Scientist: The target is a bacterial protein-N(pi)-phosphohistidine--D-fructose phosphotransferase, possibly just one domain of it: MYIVCVAACPTGVAHTYMAAEALEMVGRQRGHEVKVETQGGMGVENEITADDLARAGAVIIAADVAITGKERFDGMMKLECSVADPIKFGEAVFEAIEAEIANG

The starting antibody Fv, with heavy (HC) and light (LC) chains each numbered sequentially, is: VH: QVQLQQSGAELVRPGTSVKMSCKAAGYNSNYYWMGWIKQRPGHGLEWIGDISPRFGDINYNEKFKVKATLTADTSSVTAYMQLSSLTSEDSAIYYCTRENSLQGLYWGQGTLVTVSA VL: DIVMTQSPSSLAMSVGQKVTLSCKSSQSLYRKSLKRNFLAWYQQKPGQSPKMLVYFASNRASGVPDRFIGSGSGTDFTLTISSVQAEDLADYFCQQYSPYSMTFGAGTKLELK

Computed backbone of the complex, before any changes:
Amino acid sequence: MYIVCVAACPTGVAHTYMAAEALEMVGRQRGHEVKVETQGGMGVENEITADDLARAGAVIIAADVAITGKERFDGMMKLECSVADPIKFGEAVFEAIEAEIANG
Amino acid sequence: QVQLQQSGAELVRPGTSVKMSCKAAGYNSNYYWMGWIKQRPGHGLEWIGDISPRFGDINYNEKFKVKATLTADTSSVTAYMQLSSLTSEDSAIYYCTRENSLQGLYWGQGTLVTVSA
Amino acid sequence: DIVMTQSPSSLAMSVGQKVTLSCKSSQSLYRKSLKRNFLAWYQQKPGQSPKMLVYFASNRASGVPDRFIGSGSGTDFTLTISSVQAEDLADYFCQQYSPYSMTFGAGTKLELK
């Protein structure tokens, strides 16, 4: 499935990057196509576009702060978690969103 | 199946250092955090810290931050722990762990460290 | 740090009896985002490394007999052995696993009468 993600951490650029890499690696290993936007000290990178949203089946928001443009995801199947969750518990994150997909 | 292979038992003198290793086997094992846990009679299980072989990031239990130094080799998926300034309080079994992001911990066989004058 | 308190410290039981072990945490282990309690139970037999029995408070690990039942939520957790077998003589530990630290209970020693 195509899954789009946002990673955001206000206090650590490294944790934002680690979360993004973990989401990509774990998601792909579980058979998904994954795109991760980061919102951190470097601004918005790899921004999720309207074309991405039209194709996406779900969204994962891994953020320790309110994200910019969260309204883009209104009405989508979404999981909201901390930035630490994909870093330490990436398979649990994908198991949770996969369960929602299967149910819904 | 993940297997953790720890280095052999150590008999060492007080005031010296010791470095032990733990090699993880399995596909993409460098994605998972590797940790260290101390066990000795009367003190239970004490988490020392963990390290990401892939990210290079480290978490320490504050109690052990001066005593222990964690390193890792990404390509061989091997974690190392060095214990410094050894005393009799450091005599213990040290378990290596691999964190399963879904299912808690896989455990190595343990490395016995005996600090003796 | 999250403090884990186990009770009882030891317990003597006959084969076939039901055993209930308690584990309490100083903070809730429920992660609302993932809808899971981040608590595990381990069994350690003499001379062996710990073996995982239960993860996410209630999920039995692969290969663990059905008699091991984890339950509880938030700060109060139990491990139930519905009918103790001779092979269940061991120390039992609960563990919280937060992203940046792990702590263990002091353990419960299960002995046969």

Colleague: Every structure and binding outcome here is a computed prediction, and nothing has been measured.

Scientist: The first trial is LC F56L. The phenylalanine rests against target Ala92. What does leucine do?

Colleague: Predicted binding is essentially unchanged, so the starting design remains the reference, our best so far. LC Leu56 only grazes target Glu95. The ring's contact with Ala92 seems to contribute little.

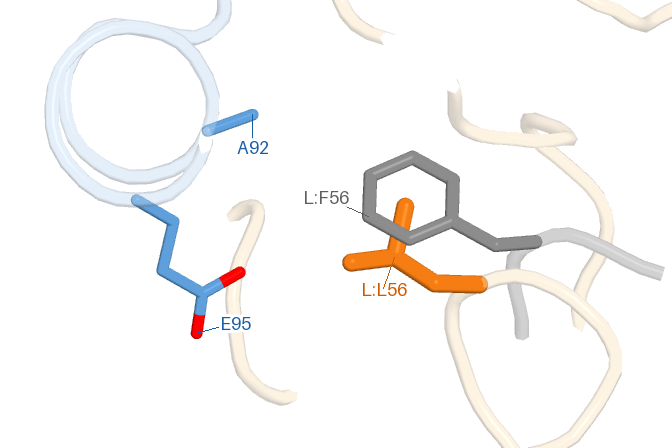
LC F56L near target Ala92 and Glu95, with the old side chain in gray, the new one in orange and target residues in blue. Each close-up shows one of several predicted models, with close polar atoms joined by dashes; a bond that most other predictions lack is treated as absent in the text.

Scientist: What about HC R54Y + HC F55D + LC R36K? HC Arg54 forms a salt bridge with target Glu21, HC Phe55 lies on target Met18, and LC Arg36 brushes target Glu95.

Colleague: That variant is predicted to bind far more weakly. It has no reliable pose, so there are no new contacts to read. Putting aspartate beside a methionine and an acidic residue could be costly, but the edits can't be separated.

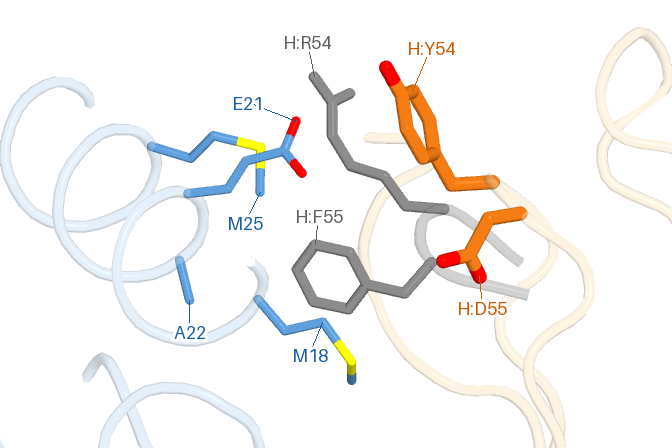
HC F55D and HC R54Y laid onto the earlier design's pose, with target Met18, Glu21, Ala22 and Met25.

Scientist: Take HC Y32F + LC L34Y + LC Y100T. HC Tyr32 has no consistent contact, LC Leu34 sits against target Asp85 and Val93, and LC Tyr100 against target Ala84.

Colleague: Much weaker binding is predicted, again without a trustworthy pose. Tyrosine may be too bulky for the leucine's place, or threonine too short to reach Ala84, though both are guesses.

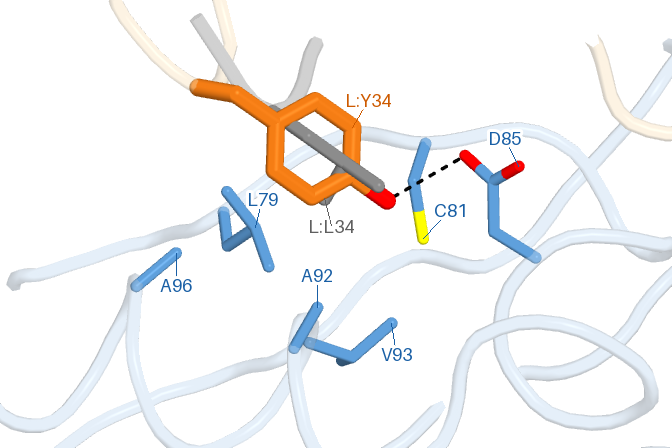
LC L34Y with target Leu79, Cys81, Asp85, Ala92, Val93 and Ala96.

Scientist: And LC Y97K, where the tyrosine packs against target Phe89?

Colleague: It is predicted to bind more tightly and becomes the reference. LC Lys97 still lies against Phe89, and LC Arg31 and LC Leu34 now join it there, while LC Pro99 loses its packing and backbone hydrogen bond with target Lys88. Lysine offers a flexible hydrocarbon stem and a positive charge, both compatible with an aromatic ring, and it may let the neighbors close in.

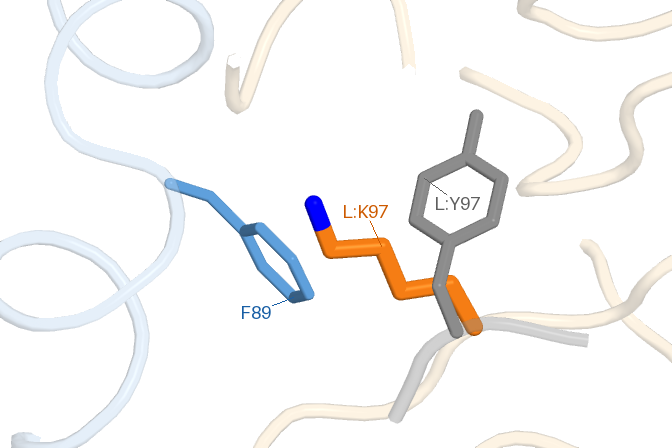
LC Y97K beside target Phe89.

Scientist: How does HC Y31K fare? In this reference the tyrosine hydrogen bonds to target Glu21 and packs against both it and target Met25.

Colleague: The prediction is for weaker binding, so the edit is dropped. HC Lys31 keeps only the Met25 contact and forms no salt bridge with Glu21. A rigid ring with a hydroxyl apparently suits this spot better than a flexible charged chain.

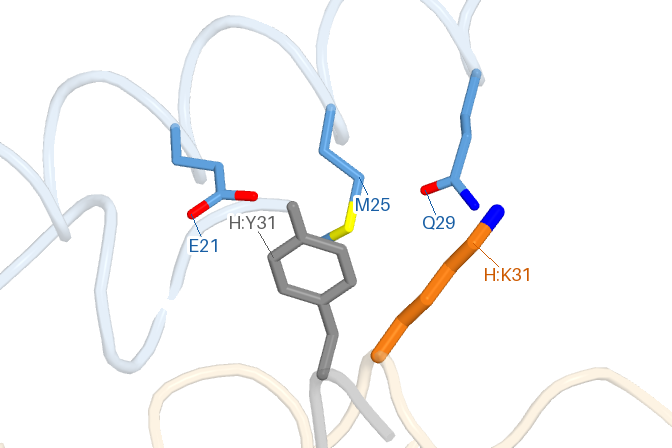
HC Y31K with target Glu21, Met25 and Gln29.

Scientist: Next is HC N30T + HC S52N + HC F55L. HC Asn30 and HC Ser52 make no lasting contact, while HC Phe55 covers target Met18 and Glu21.

Colleague: Together they are predicted to bind more tightly, and all three enter the reference. HC Leu55 covers the same residues, HC Thr30 skims target Met25, and HC Asn52 still has no steady partner. Elsewhere, HC Tyr31 gains a hydrogen bond to the backbone of target Ile87, and LC Pro99 regains its packing on target Lys88. The loops may seat better, though no single edit can take the credit.

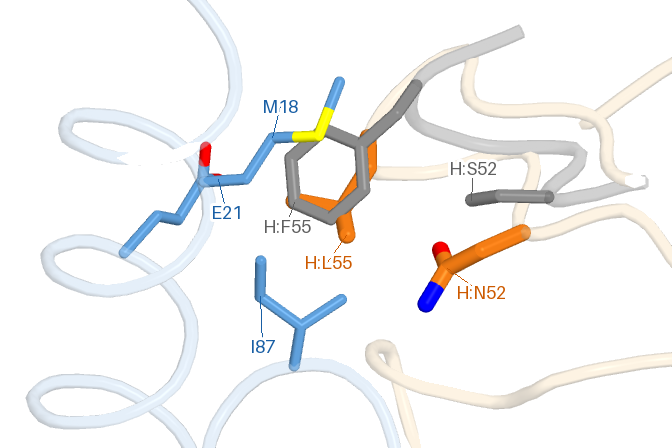
HC F55L and HC S52N with target Met18, Glu21 and Ile87.

Scientist: What happens with LC S98A? The serine only just reaches target Phe89.

Colleague: Binding is predicted to stay about level, and the reference keeps serine. Alanine makes the same faint contact, which suggests the hydroxyl does little.

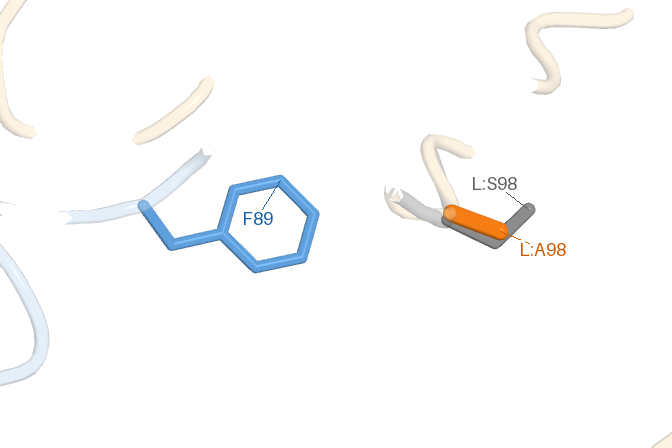
LC S98A beside target Phe89.

Scientist: Consider HC Y31L + HC D57N + LC S98E. HC Tyr31 now packs against target Ala22 and Val26, besides bonding to the target's Ile87 backbone. HC Asp57 touches target Met18, and LC Ser98 grazes target Phe89.

Colleague: This one is predicted to bind much more weakly. HC Asn57 and LC Glu98 keep their predecessors' contacts. HC Leu31 keeps the packing but has no hydroxyl for the backbone bond. That loss is a plausible cause, although the new negative charge near Phe89 could also matter.

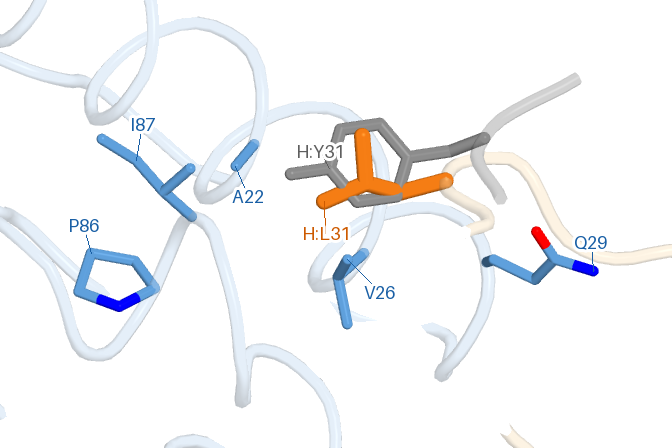
HC Y31L with target Ala22, Val26, Gln29, Pro86 and Ile87.

Scientist: And HC D57F alone, replacing that aspartate against target Met18?

Colleague: Predicted binding is weaker, and the reference stands. HC Phe57 touches Met18 and also reaches target Ile87. Those look like good hydrophobic partners, so the contacts don't explain the result.

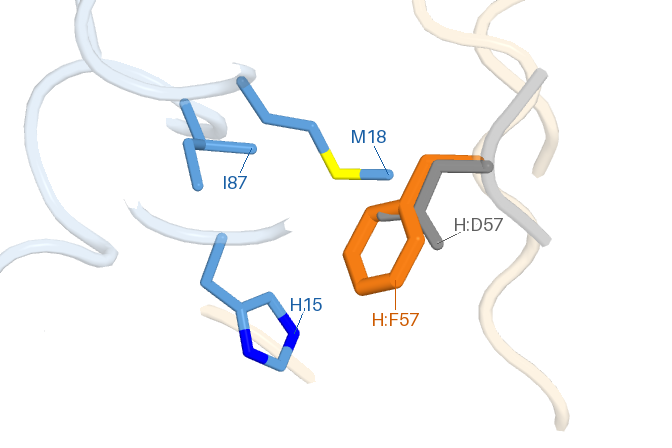
HC D57F with target His15, Met18 and Ile87.

Scientist: Then HC D57S + HC S101T + LC Y100Q. HC Asp57 meets target Met18, HC Ser101 meets target Glu91, and LC Tyr100 rests on target Ala84 and Lys88.

Colleague: The combination is predicted to bind more weakly. HC Thr101 stays on Glu91, but HC Ser57 scarcely reaches Met18 and LC Gln100 has no stable contact. HC Trp33 also loses its packing on target Ile87. Thinner packing in several places is the likely cost.

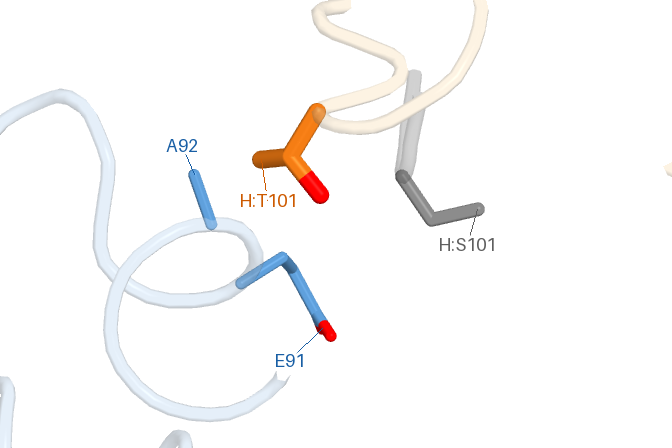
HC S101T with target Glu91 and Ala92.

Scientist: What of LC S33P + LC L34I + LC P99G? LC Ser33 touches target Cys81 and hydrogen bonds to target Asp85. LC Leu34 nestles among target Asp85, Phe89, Ala92 and Val93, and LC Pro99 lies across target Ala84, Lys88 and Phe89.

Colleague: It is predicted to bind far more weakly. LC Pro33 touches target Glu80 and Cys81 without the hydrogen bond, LC Ile34 retains only Ala92, and LC Gly99 hardly meets Lys88 and Phe89. Isoleucine branches closer to the backbone than leucine, and glycine has no side chain, so the enclosure around Phe89 probably loosens.

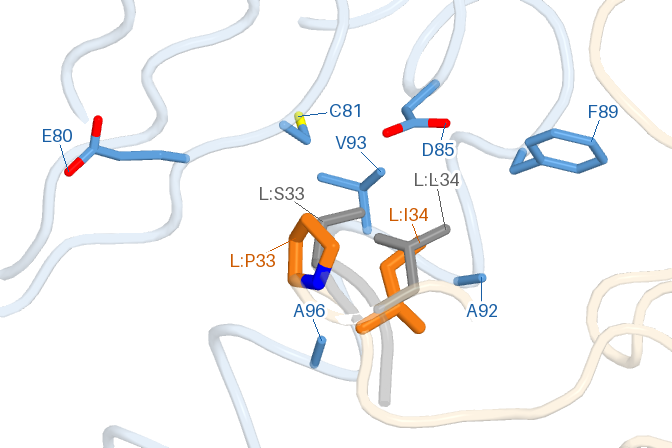
LC L34I and LC S33P with target Glu80, Cys81, Asp85, Phe89, Ala92, Val93 and Ala96.

Scientist: Suppose that same leucine, with the same contacts, changes alone, as LC L34P?

Colleague: Far weaker binding is the prediction. LC Pro34 touches target Ala92 and Ala96 but abandons Asp85, Phe89 and Val93. LC Ser33 loses its bond to target Asp85, and HC Trp33 its packing on target Ile87. With the edit isolated, leucine's reach into this hydrophobic patch looks important, though proline may also distort the loop.

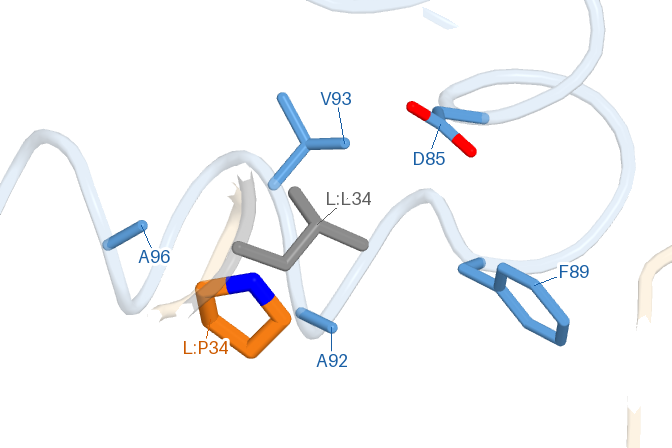
LC L34P with target Asp85, Phe89, Ala92, Val93 and Ala96.

Scientist: Now HC T30S + LC S33V + LC F56M. HC Thr30 skims target Met25, LC Ser33 has its contact with target Cys81 and bond to Asp85, and LC Phe56 lightly touches target Ala92 and Glu95.

Colleague: These are predicted to bind more weakly than the reference. HC Ser30 still skims Met25, and LC Met56 finds no steady partner. LC Val33 spreads over target Leu79, Glu80 and Cys81 without the hydrogen bond, and LC Leu34 comes off Asp85. The branched valine may nudge the loop out of place, but it isn't tested alone.

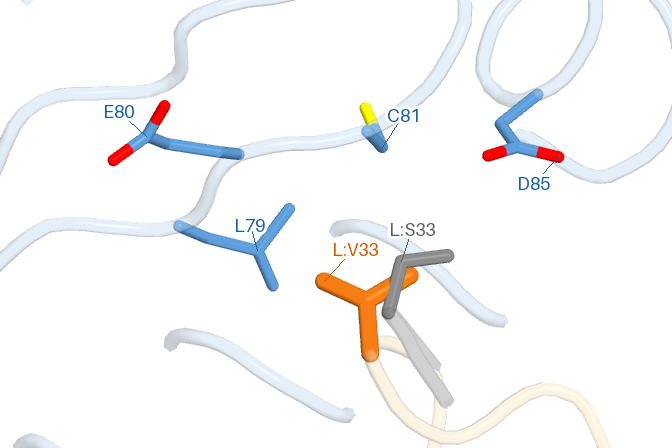
LC S33V with target Leu79, Glu80, Cys81 and Asp85.

Scientist: How about HC D50Q + HC S101I + LC F38L? HC Asp50 has a salt bridge to target Lys88, HC Ser101 touches target Glu91, and LC Phe38 packs against target Phe89.

Colleague: That design is predicted to bind much more weakly. HC Ile101 and LC Leu38 keep their partners, but neutral HC Gln50 is left at the fringe of Lys88, and LC Pro99 loses its packing on that lysine too. The missing charge pair is the clearest suspect, although the other edits may contribute.

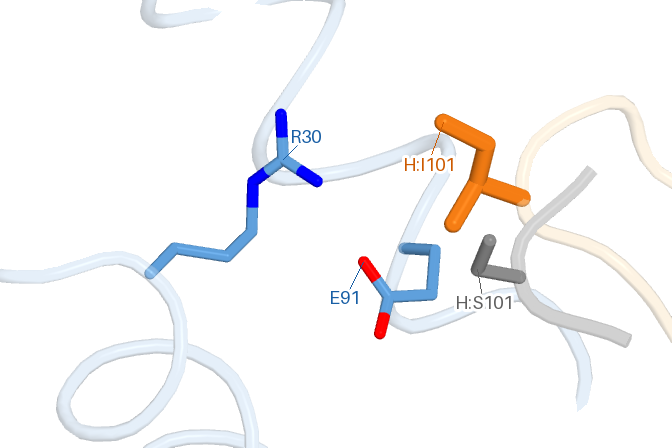
HC S101I with target Arg30 and Glu91.

Scientist: Another trial combines HC Y31W + HC L55R + LC S33Y. HC Tyr31 contacts target Ala22, Val26 and the Ile87 backbone. HC Leu55 lies on target Met18 and Glu21, and LC Ser33 on target Cys81 and Asp85.

Colleague: The variant is predicted to bind far more weakly, and its placement is too uncertain to show contacts. Every edit enlarges a side chain already against the target, so crowding is one possible explanation.

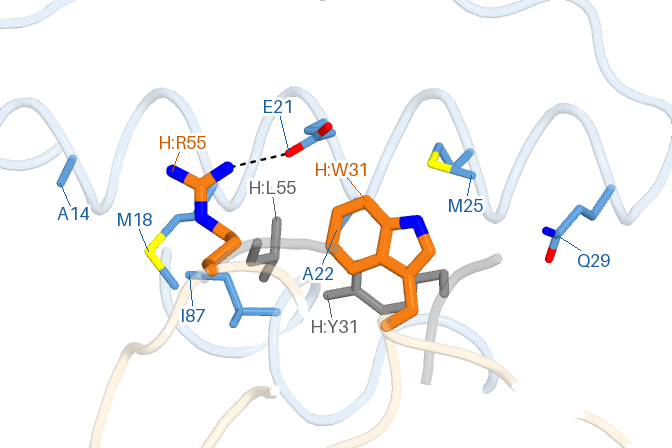
HC Y31W and HC L55R with target Ala14, Met18, Glu21, Ala22, Met25, Gln29 and Ile87.

Scientist: And HC T30I + LC F38Y + LC K97D? HC Thr30 is just within reach of target Met25, while LC Phe38 and LC Lys97 both press on target Phe89.

Colleague: Predicted binding is much weaker, and no dependable pose emerges. Aspartate reverses the lysine's charge and shortens its stem, while tyrosine adds a hydroxyl in nonpolar surroundings. Either might disturb the packing around Phe89, but the cause is unresolved.

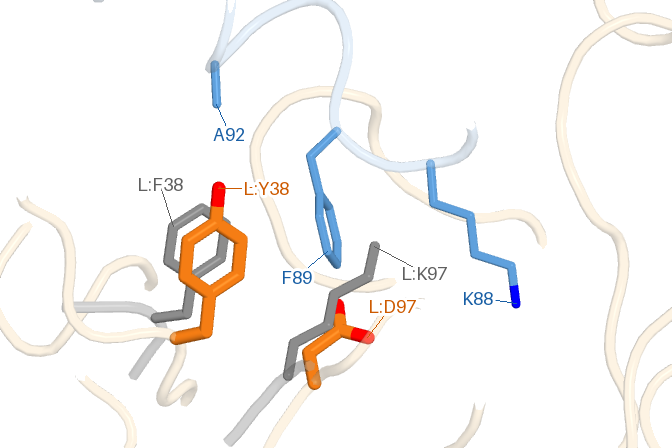
LC F38Y and LC K97D with target Lys88, Phe89 and Ala92.

Scientist: What about HC R54Y + HC D57F + LC S33A? HC Arg54 pairs with target Glu21 and packs on target Met25. HC Asp57 touches target Met18, and LC Ser33 touches target Cys81 and bonds to Asp85.

Colleague: This variant is predicted to bind more tightly and becomes the reference. HC Tyr54 keeps Met25 without the salt bridge, HC Phe57 spans target Met18 and Ile87, and LC Ala33 keeps Cys81 without the hydrogen bond.

Nearby, HC Thr30 gains a hydrogen bond to target Gln29, and HC Tyr31 gains bonds to the backbone of target Pro86 and Lys88. In exchange, HC Tyr31 leaves target Ala22, HC Leu55 leaves Met18, and HC Trp33 loses a bond to the Ile87 backbone. The heavy chain seems to settle differently. Since HC D57F alone is unfavorable and HC R54Y also appears in a poorly predicted variant, their value probably depends on the accompanying edits.

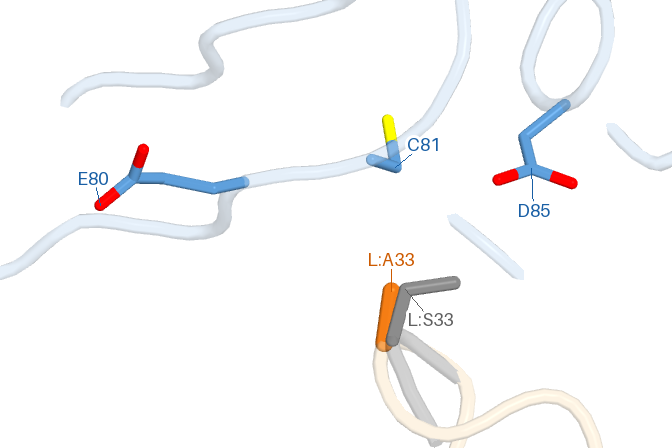
LC S33A with target Glu80, Cys81 and Asp85.

Scientist: Which design is best overall?

Colleague: That last one, which is predicted to bind far more tightly than the start and has a confidently modelled interface. It carries HC N30T + HC S52N + HC R54Y + HC F55L + HC D57F + LC S33A + LC Y97K.

Its sequence is: VH: QVQLQQSGAELVRPGTSVKMSCKAAGYNSTYYWMGWIKQRPGHGLEWIGDINPYLGFINYNEKFKVKATLTADTSSVTAYMQLSSLTSEDSAIYYCTRENSLQGLYWGQGTLVTVSA VL: DIVMTQSPSSLAMSVGQKVTLSCKSSQSLYRKALKRNFLAWYQQKPGQSPKMLVYFASNRASGVPDRFIGSGSGTDFTLTISSVQAEDLADYFCQQKSPYSMTFGAGTKLELK

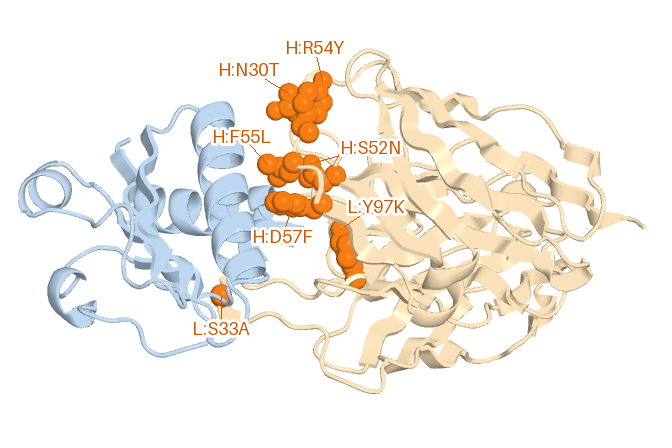
The whole final complex, with the target in pale blue, the binder in pale orange and side chains that differ from the start as orange spheres.

Scientist: So what does this target want from a binder?

Colleague: The predictions favor enclosing target Phe89 with LC Arg31, Leu34, Phe38, Lys97 and Pro99. Single edits support leucine over proline at LC 34, lysine over tyrosine at LC 97, and tyrosine over lysine at HC 31, where the final tyrosine hydrogen bonds to the target's backbone around Ile87.

The best model also pairs target Lys88 with acidic HC Asp50 and packs HC Trp33 against it. Basic LC Arg31, Lys35 and Arg36 meet target Asp85, Glu100 and Glu95, respectively. Uncharged HC Tyr54, Leu55 and Phe57 together cover the patch of target Met18, Met25 and Ile87.

With less certainty, since the evidence comes from combined edits, the predictions favor small residues at LC 33 and HC 101. They argue against removing the charge at HC 50, charging HC 55, placing acids beside target Phe89, or trimming LC Pro99 and Tyr100. LC 56 and LC 98 tolerate the modest single edits tried, with no predicted gain.